# Designing a minibinder for a Rhodococcus DUF3558 protein

How does a small protein grip a surface that is both greasy and charged? This site on a DUF3558 domain-containing protein from Rhodococcus fascians places phenylalanines and leucines beside arginines and aspartates. Covering the first group sheds water favorably, while burying the second is costly without polar partners.

Target sequence: MVGLMMLVAGCGESTPSAPNAALPTSTSAAPIATEPWDPCTIPDNAVEVAGLDVESKSSNLFGDAPLSNDWKTCIWTDPDPGSWYFLGAFSGFHSLDDLEANDRFNQFSKVDGLGGYQFLRADRPAGRSCGMAFEVEKGLVYFVLDTRAASEPARDPCVEIENIARTTRASLPPISN

Starting binder, 63 residues: MKNKFSVADQFFIAVEFADIPPNYEELEKALKELEEEFKKSGLSEEEQKKIIIKSVKELKKSR

Computed backbone of the complex, before any changes:
Amino acid sequence: MVGLMMLVAGCGESTPSAPNAALPTSTSAAPIATEPWDPCTIPDNAVEVAGLDVESKSSNLFGDAPLSNDWKTCIWTDPDPGSWYFLGAFSGFHSLDDLEANDRFNQFSKVDGLGGYQFLRADRPAGRSCGMAFEVEKGLVYFVLDTRAASEPARDPCVEIENIARTTRASLPPISN
Amino acid sequence: MKNKFSVADQFFIAVEFADIPPNYEELEKALKELEEEFKKSGLSEEEQKKIIIKSVKELKKSR
């Protein structure tokens, strides 16, 4: 064959398709998750619609002396005048089974249409507190609503916490299957 | 931002964070002792928080 060029036209430096698969230039090795989701990232608009006082938000009420090593926490109150409760939000690398094993909590029941579980607090007087838990992609998120020490409940804490949870649900991580 | 949390609120929030098993008589006694101590002293809010944390950690250790 004498100096022919058999060409498959079209090719050339064609390319390669090198591909770019996508764009994430950050397909690095999967990062190791070191912290749970932070419940203080619930948007202030959702907090306000839930009936909480946005200005009461506290991400670190006790500073650098953590009382819980396993949970990210956030706290709000309802607004003045007439504030009667605070709401604690907790997020951690835990499961619903961990809460069910904790003797502070009992009477877990599924809440229809919400993807979560309401529970009562054995560590509080009856009628003054309620809890709500969600298993999410990053572990567990739970809320507790506690009547303030110098107050009486203005409404049923379990009704109140369900309203808060329904209003903020879209701001939580996705429910895990 | 105004302080929205009374001494009693902060104490019970700290008890919640510390995961202390319930004994309401002990908790109420500890709270009353803190409230009396704070009435006698002119501690800042930050100093009071540190003492509340210390009290709750001691309660947790004694359980």

Nothing here is measured in a laboratory: structures and binding effects alike are computational predictions. Each candidate is compared with the parent sequence, the best design so far. Mutations are always in the binder, and the partners they touch belong to the target.

## 1. Positions 12, 14 and 16

Phenylalanine 12 grazes target Arg124 and Ala149, alanine 14 touches Phe62, and glutamate 16 forms salt bridges with Arg104, Arg121 and Arg124. Does changing them to isoleucine, arginine and methionine, respectively, improve binding?

Prediction: No, binding declines. No reliable pose emerges. Removing an acid and adding a base may suit this arginine-rich site poorly.

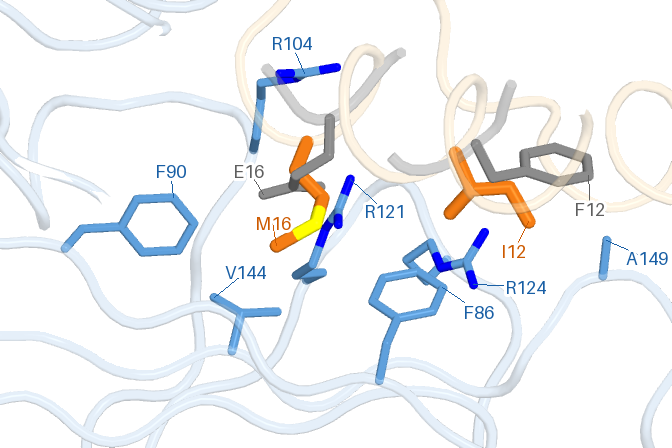
Glutamate 16 to methionine and phenylalanine 12 to isoleucine near target Phe90, Arg121 and Arg124, with old side chains gray, new ones orange and target residues blue. Throughout, dashed lines are the polar contacts of just the one model drawn; the text goes by what most predictions agree on, which may be fewer bonds.

## 2. Positions 12, 16 and 18

Alanine 18 just reaches target Leu67. What's the verdict on alanine 18 to aspartate, with phenylalanine 12 and the arginine-pairing glutamate 16 both changed to glutamine?

Prediction: Unfavorable, with much weaker binding. The binder cannot be placed confidently. Glutamine lacks glutamate's charge, a plausible but unisolated cause.

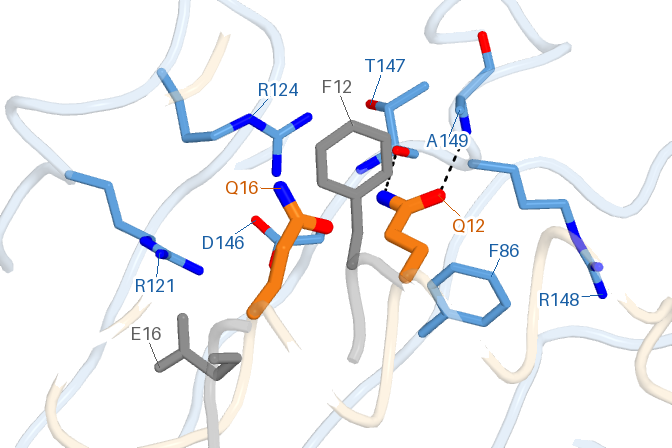
Glutamate 16 and phenylalanine 12, each changed to glutamine, near target Arg121, Arg124 and Asp146.

## 3. Position 22

Proline 22, in a loop, rests against target Arg104 and Asp123. Does the binder bind better with proline 22 to alanine?

Prediction: Yes, better, and this becomes the parent sequence. Alanine only grazes Asp123, and binder Glu16 loses its bridge to Arg124, so contacts don't explain the gain. Perhaps the loop relaxes without proline's ring.

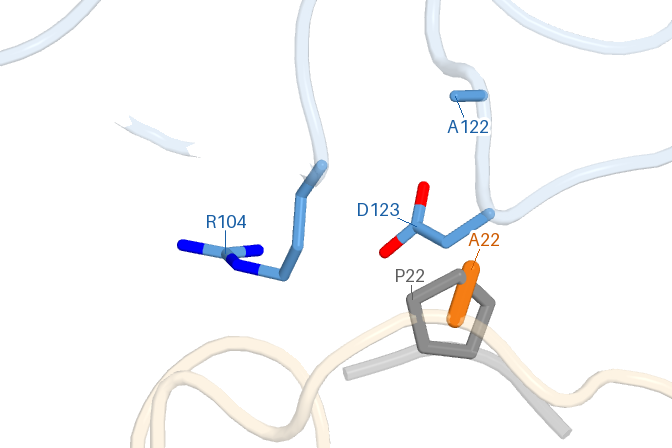
Proline 22 to alanine beside target Arg104, Ala122 and Asp123.

## 4. Positions 4, 5, 8 and 19

Lysine 4 pairs with target Asp53, phenylalanine 5 covers Leu61, Ile75 and Thr77, alanine 8 brushes Ala149, and aspartate 19 pairs with Arg104. Does changing the first two to leucine, alanine 8 to tyrosine and aspartate 19 to glycine raise, lower or preserve binding?

Prediction: Lowers it sharply. The pose shifts, both salt bridges vanish, and binder Leu5 touches Phe86 instead. Binder Asp9 also loses its bridge to Arg148. The combined loss of charge pairs probably matters.

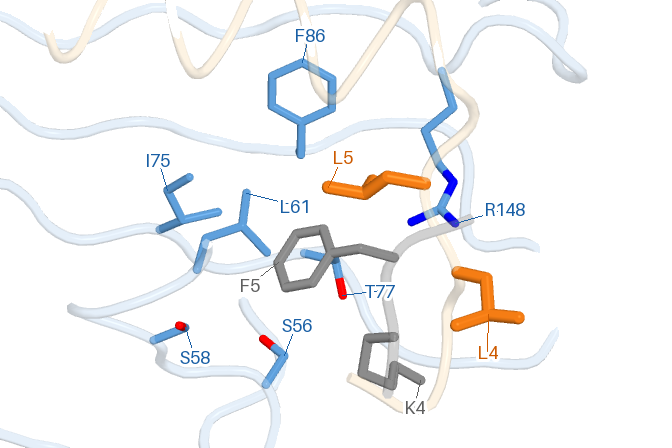
Phenylalanine 5 and lysine 4, each changed to leucine, near target Leu61, Phe86 and Arg148.

## 5. Positions 16, 17 and 53

Glutamate 16 bridges target arginines, phenylalanine 17 spans Phe62, Leu67, Thr73, Ile75 and Phe90, and isoleucine 53 meets Phe62, Ala65 and Leu67. Does changing them to methionine, glutamate and leucine, respectively, tend to improve or spoil binding?

Prediction: It tends to spoil it. Binder Met16 finds nonpolar contacts, including Phe90 and Val144, but cannot form salt bridges. Binder Glu17 keeps only Leu67, while Leu53 holds Phe62 and Leu67. The acid has likely moved to the wrong neighborhood.

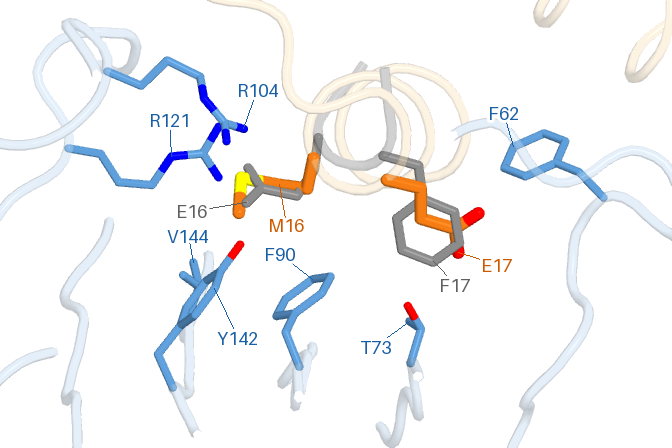
Glutamate 16 to methionine and phenylalanine 17 to glutamate near target Phe62, Phe90 and Arg121.

## 6. Positions 5, 9 and 18

Phenylalanine 5 covers target Leu61, Ile75 and Thr77, aspartate 9 pairs with Arg148, and alanine 18 skims Leu67. Is binding improved by changing them to isoleucine, methionine and tyrosine, respectively?

Prediction: No, it declines steeply. The pose is uncertain, but losing both an aromatic ring and a charge pair could be responsible.

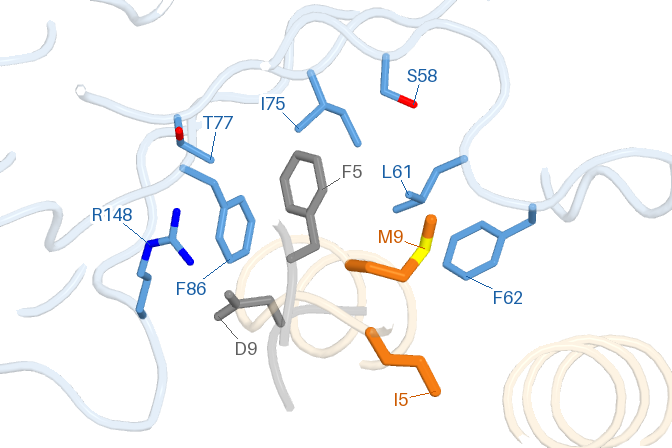
Phenylalanine 5 to isoleucine and aspartate 9 to methionine, laid onto the parent's pose near target Leu61, Ile75 and Arg148.

## 7. Positions 5, 12, 16 and 17

Phenylalanines 5 and 17 share target Ile75, phenylalanine 12 touches Ala149, and glutamate 16 bridges Arg104 and Arg121. What's the verdict on phenylalanines 5 and 12 to tyrosine, glutamate 16 to aspartate and phenylalanine 17 to methionine?

Prediction: Favorable: binding improves, and all four mutations carry forward. Binder Tyr5 reaches Phe86, Tyr12 makes a backbone hydrogen bond with Arg124, and Asp16 adds Arg124 to its salt bridges. Binder Met17 retains Phe62, Leu67 and Thr73. Better engagement of Arg124 may help, though no single mutation can take credit.

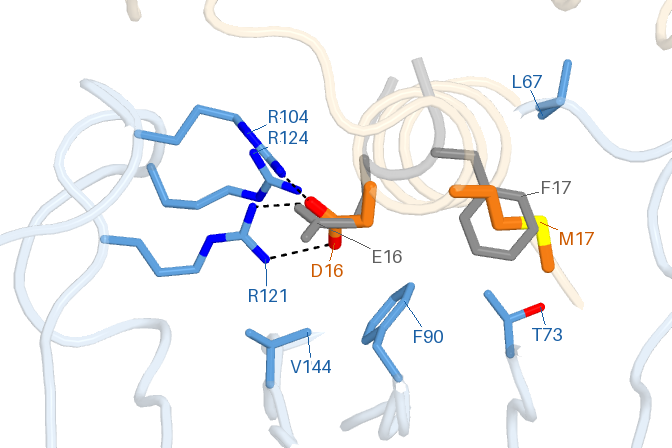
Glutamate 16 to aspartate and phenylalanine 17 to methionine near target Leu67, Arg104, Arg121 and Arg124.

## 8. Positions 9, 12 and 21

Aspartate 9 pairs with target Arg148, tyrosine 12 holds Arg124, and proline 21 grazes Asn102. Is binding better with aspartate 9 to histidine, tyrosine 12 to glutamine and proline 21 to tyrosine?

Prediction: No, far worse. There is no dependable pose. Disturbing the partners of both arginines may be the cause.

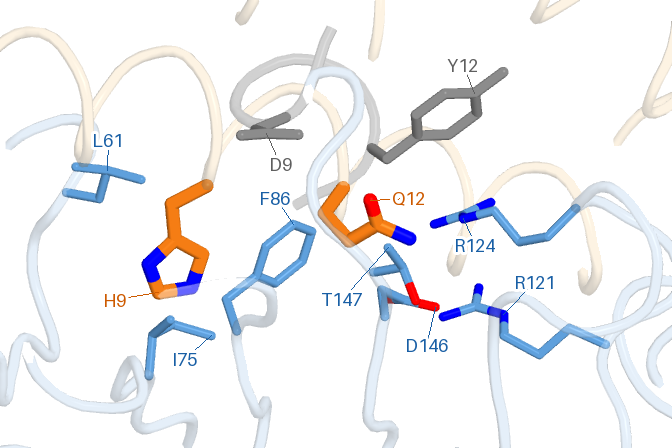
Aspartate 9 to histidine and tyrosine 12 to glutamine, laid onto the parent's pose near target Phe86 and Arg124.

## 9. Position 53

Isoleucine 53, in the third helix, leans on target Phe62 and Leu67. Does isoleucine 53 to valine raise, lower or preserve binding?

Prediction: Preserves it, and the parent sequence stays. Valine reaches the same partners, so the extra carbon seems dispensable.

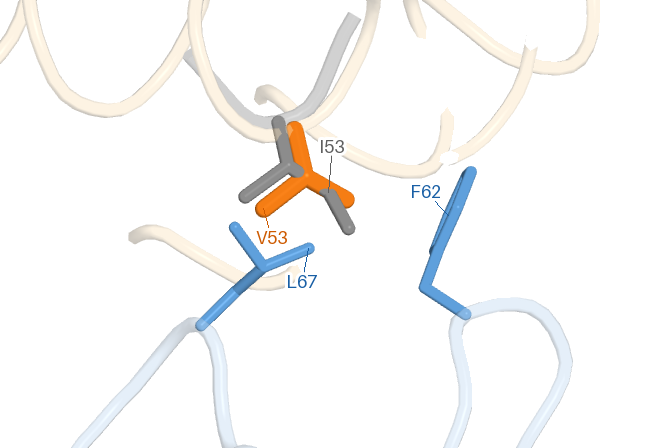
Isoleucine 53 to valine beside target Phe62 and Leu67.

## 10. Position 21

Proline 21 makes only glancing contact with target Asn102. Does proline 21 to aspartate tend to improve or spoil binding?

Prediction: It seems to do neither, and is not kept. The acid lies near target Asp103, and binder Asp19 loses its hydrogen bond to Asn102. This edge of the interface appears forgiving.

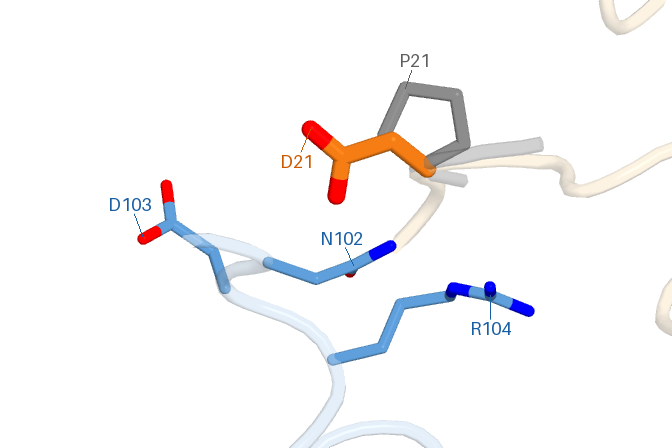
Proline 21 to aspartate near target Asn102, Asp103 and Arg104, with the old binder laid onto the new pose.

## 11. Positions 13, 17 and 49

Isoleucine 13 nestles among target Leu61, Phe62, Ile75 and Phe86. Methionine 17 touches Phe62, Leu67 and Thr73, and lysine 49 hydrogen-bonds to Leu61's backbone. Does changing them to serine, leucine and tyrosine, respectively, improve binding?

Prediction: No, binding falls heavily. Binder Ser13 keeps only Leu61, Leu17 loses Phe62, and Tyr49 gains surface contact but forfeits the hydrogen bond. Small, polar serine probably leaves the greasy patch underfilled.

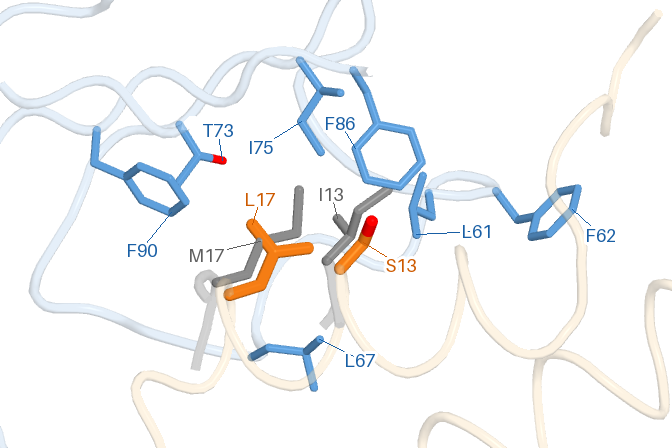
Methionine 17 to leucine and isoleucine 13 to serine near target Leu61, Phe62, Ile75 and Phe86.

## 12. Positions 8, 16, 27 and 63

Alanine 8 brushes target Ala149, aspartate 16 bridges the arginine cluster, leucine 27 touches Asp123, and arginine 63 has no lasting partner. What's the verdict on alanine 8 to aspartate, aspartate 16 and leucine 27 to alanine, and arginine 63 to leucine?

Prediction: Strongly unfavorable for binding, with no trustworthy pose. Every candidate lacking an acid at 16 has lost ground, though always alongside other mutations.

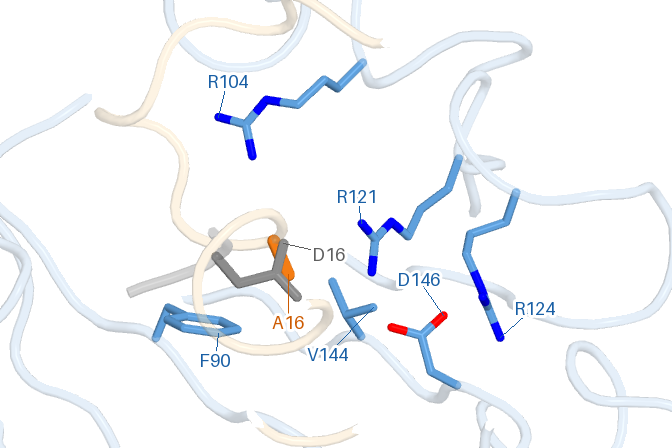
Aspartate 16 to alanine near target Arg104, Arg121 and Arg124.

## 13. Position 9

Aspartate 9 touches target Phe86, pairs with Arg148 and hydrogen-bonds to Ala149's backbone. Does the binder bind better with aspartate 9 to glutamine?

Prediction: No, much worse. Glutamine still touches Phe86 and hydrogen-bonds to Arg148, but the salt bridge and backbone bond disappear. This lone mutation suggests that a neutral polar group cannot replace the short acid.

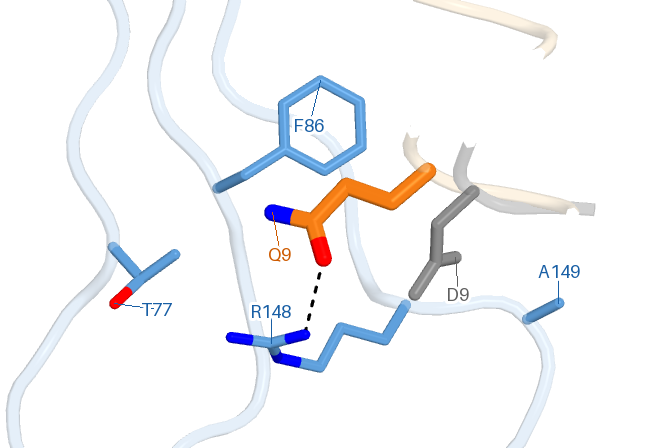
Aspartate 9 to glutamine near target Phe86, Arg148 and Ala149.

## 14. Positions 4, 14, 52 and 63

Lysine 4 bonds with target Asp53 and Arg148, alanine 14 and isoleucine 52 touch Phe62, and arginine 63 makes no steady contact. Does changing them to arginine, proline, methionine and isoleucine, respectively, raise, lower or preserve binding?

Prediction: Lowers it greatly, leaving the pose unresolved. Proline is a suspect because it lacks the backbone NH needed within a helix.

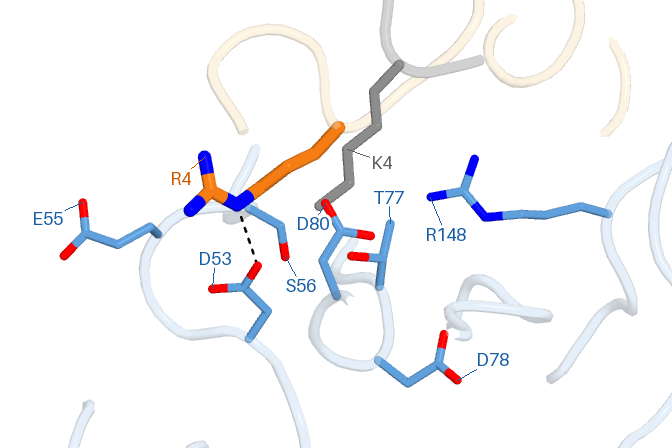
Lysine 4 to arginine near target Asp53, Asp80 and Arg148.

## 15. Positions 18, 20 and 24

Alanine 18 touches target Leu67, isoleucine 20 makes a backbone hydrogen bond with Arg104, and tyrosine 24 lies along Asp123, Arg124 and Pro125. Does changing them to isoleucine, valine and leucine, respectively, tend to improve or spoil binding?

Prediction: It tends to improve it, giving a new parent sequence. All three keep their partners, so the contacts offer little explanation. Isoleucine may cover Leu67 more fully than alanine.

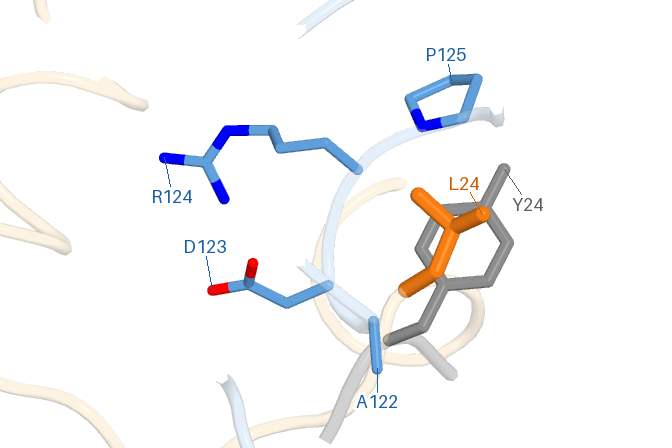
Tyrosine 24 to leucine beside target Asp123, Arg124 and Pro125.

## 16. Positions 5, 17, 20 and 24

Tyrosine 5 touches target Leu61, Ile75, Thr77 and Phe86, methionine 17 meets Phe62 and Leu67, valine 20 bonds with Arg104, and leucine 24 lines Asp123 through Pro125. Does binding improve with tyrosine 5 and methionine 17 to phenylalanine, valine 20 to isoleucine and leucine 24 to tyrosine?

Prediction: No, it drops substantially. Binder Phe5 loses Phe86, Phe17 trades Phe62 for Thr73 and Phe90, and Tyr24 keeps only Pro125. Binder Ile20 and Tyr12 lose their backbone hydrogen bonds. Restoring these starting residues together seems to loosen the fit around Arg104 and Arg124.

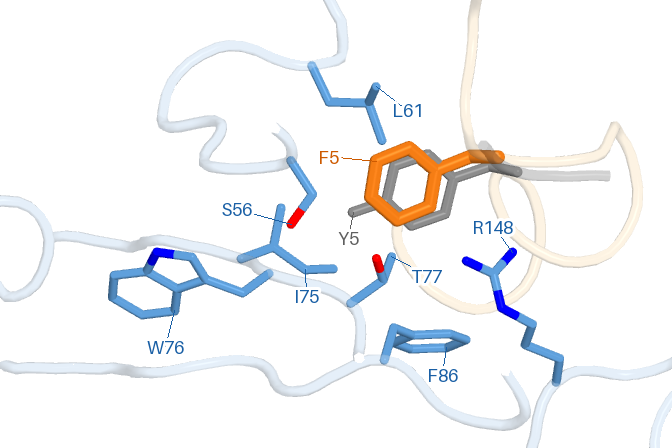
Tyrosine 5 to phenylalanine near target Leu61, Ile75, Thr77 and Phe86.

## What this target wants

Candidate 15 is the best overall, with a confidently modelled interface and far better predicted binding than the start. It combines the mutations of candidates 3, 7 and 15.

Final sequence: MKNKYSVADQFYIAVDMIDVPANLEELEKALKELEEEFKKSGLSEEEQKKIIIKSVKELKKSR

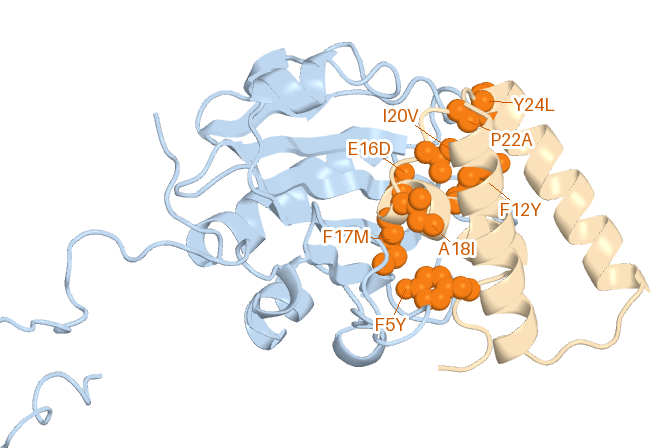
The final complex, with the target pale blue, the binder pale orange and side chains that differ from the start as orange spheres.

The predictions favor acids facing the target's arginines: binder Asp9 at Arg148, the most directly supported, and Asp16 among Arg104, Arg121 and Arg124. Binder Asp19 also pairs with Arg104, and Lys4 with Asp53 and Asp80.

They also favor nonpolar cover for target Leu61, Phe62, Leu67, Ile75 and Phe86, supplied by binder Tyr5, Ile13, Met17 and Ile18, with isoleucine or valine at 53. Binder Tyr12, Val20 and Leu24 hold the Arg104 and Arg124 loops, and alanine beats proline at 22. Most of these preferences come from grouped mutations and remain tentative.

The predictions argue against neutralizing binder positions 9 or 16, putting polar side chains at 13 or 17, and placing proline within the first helix.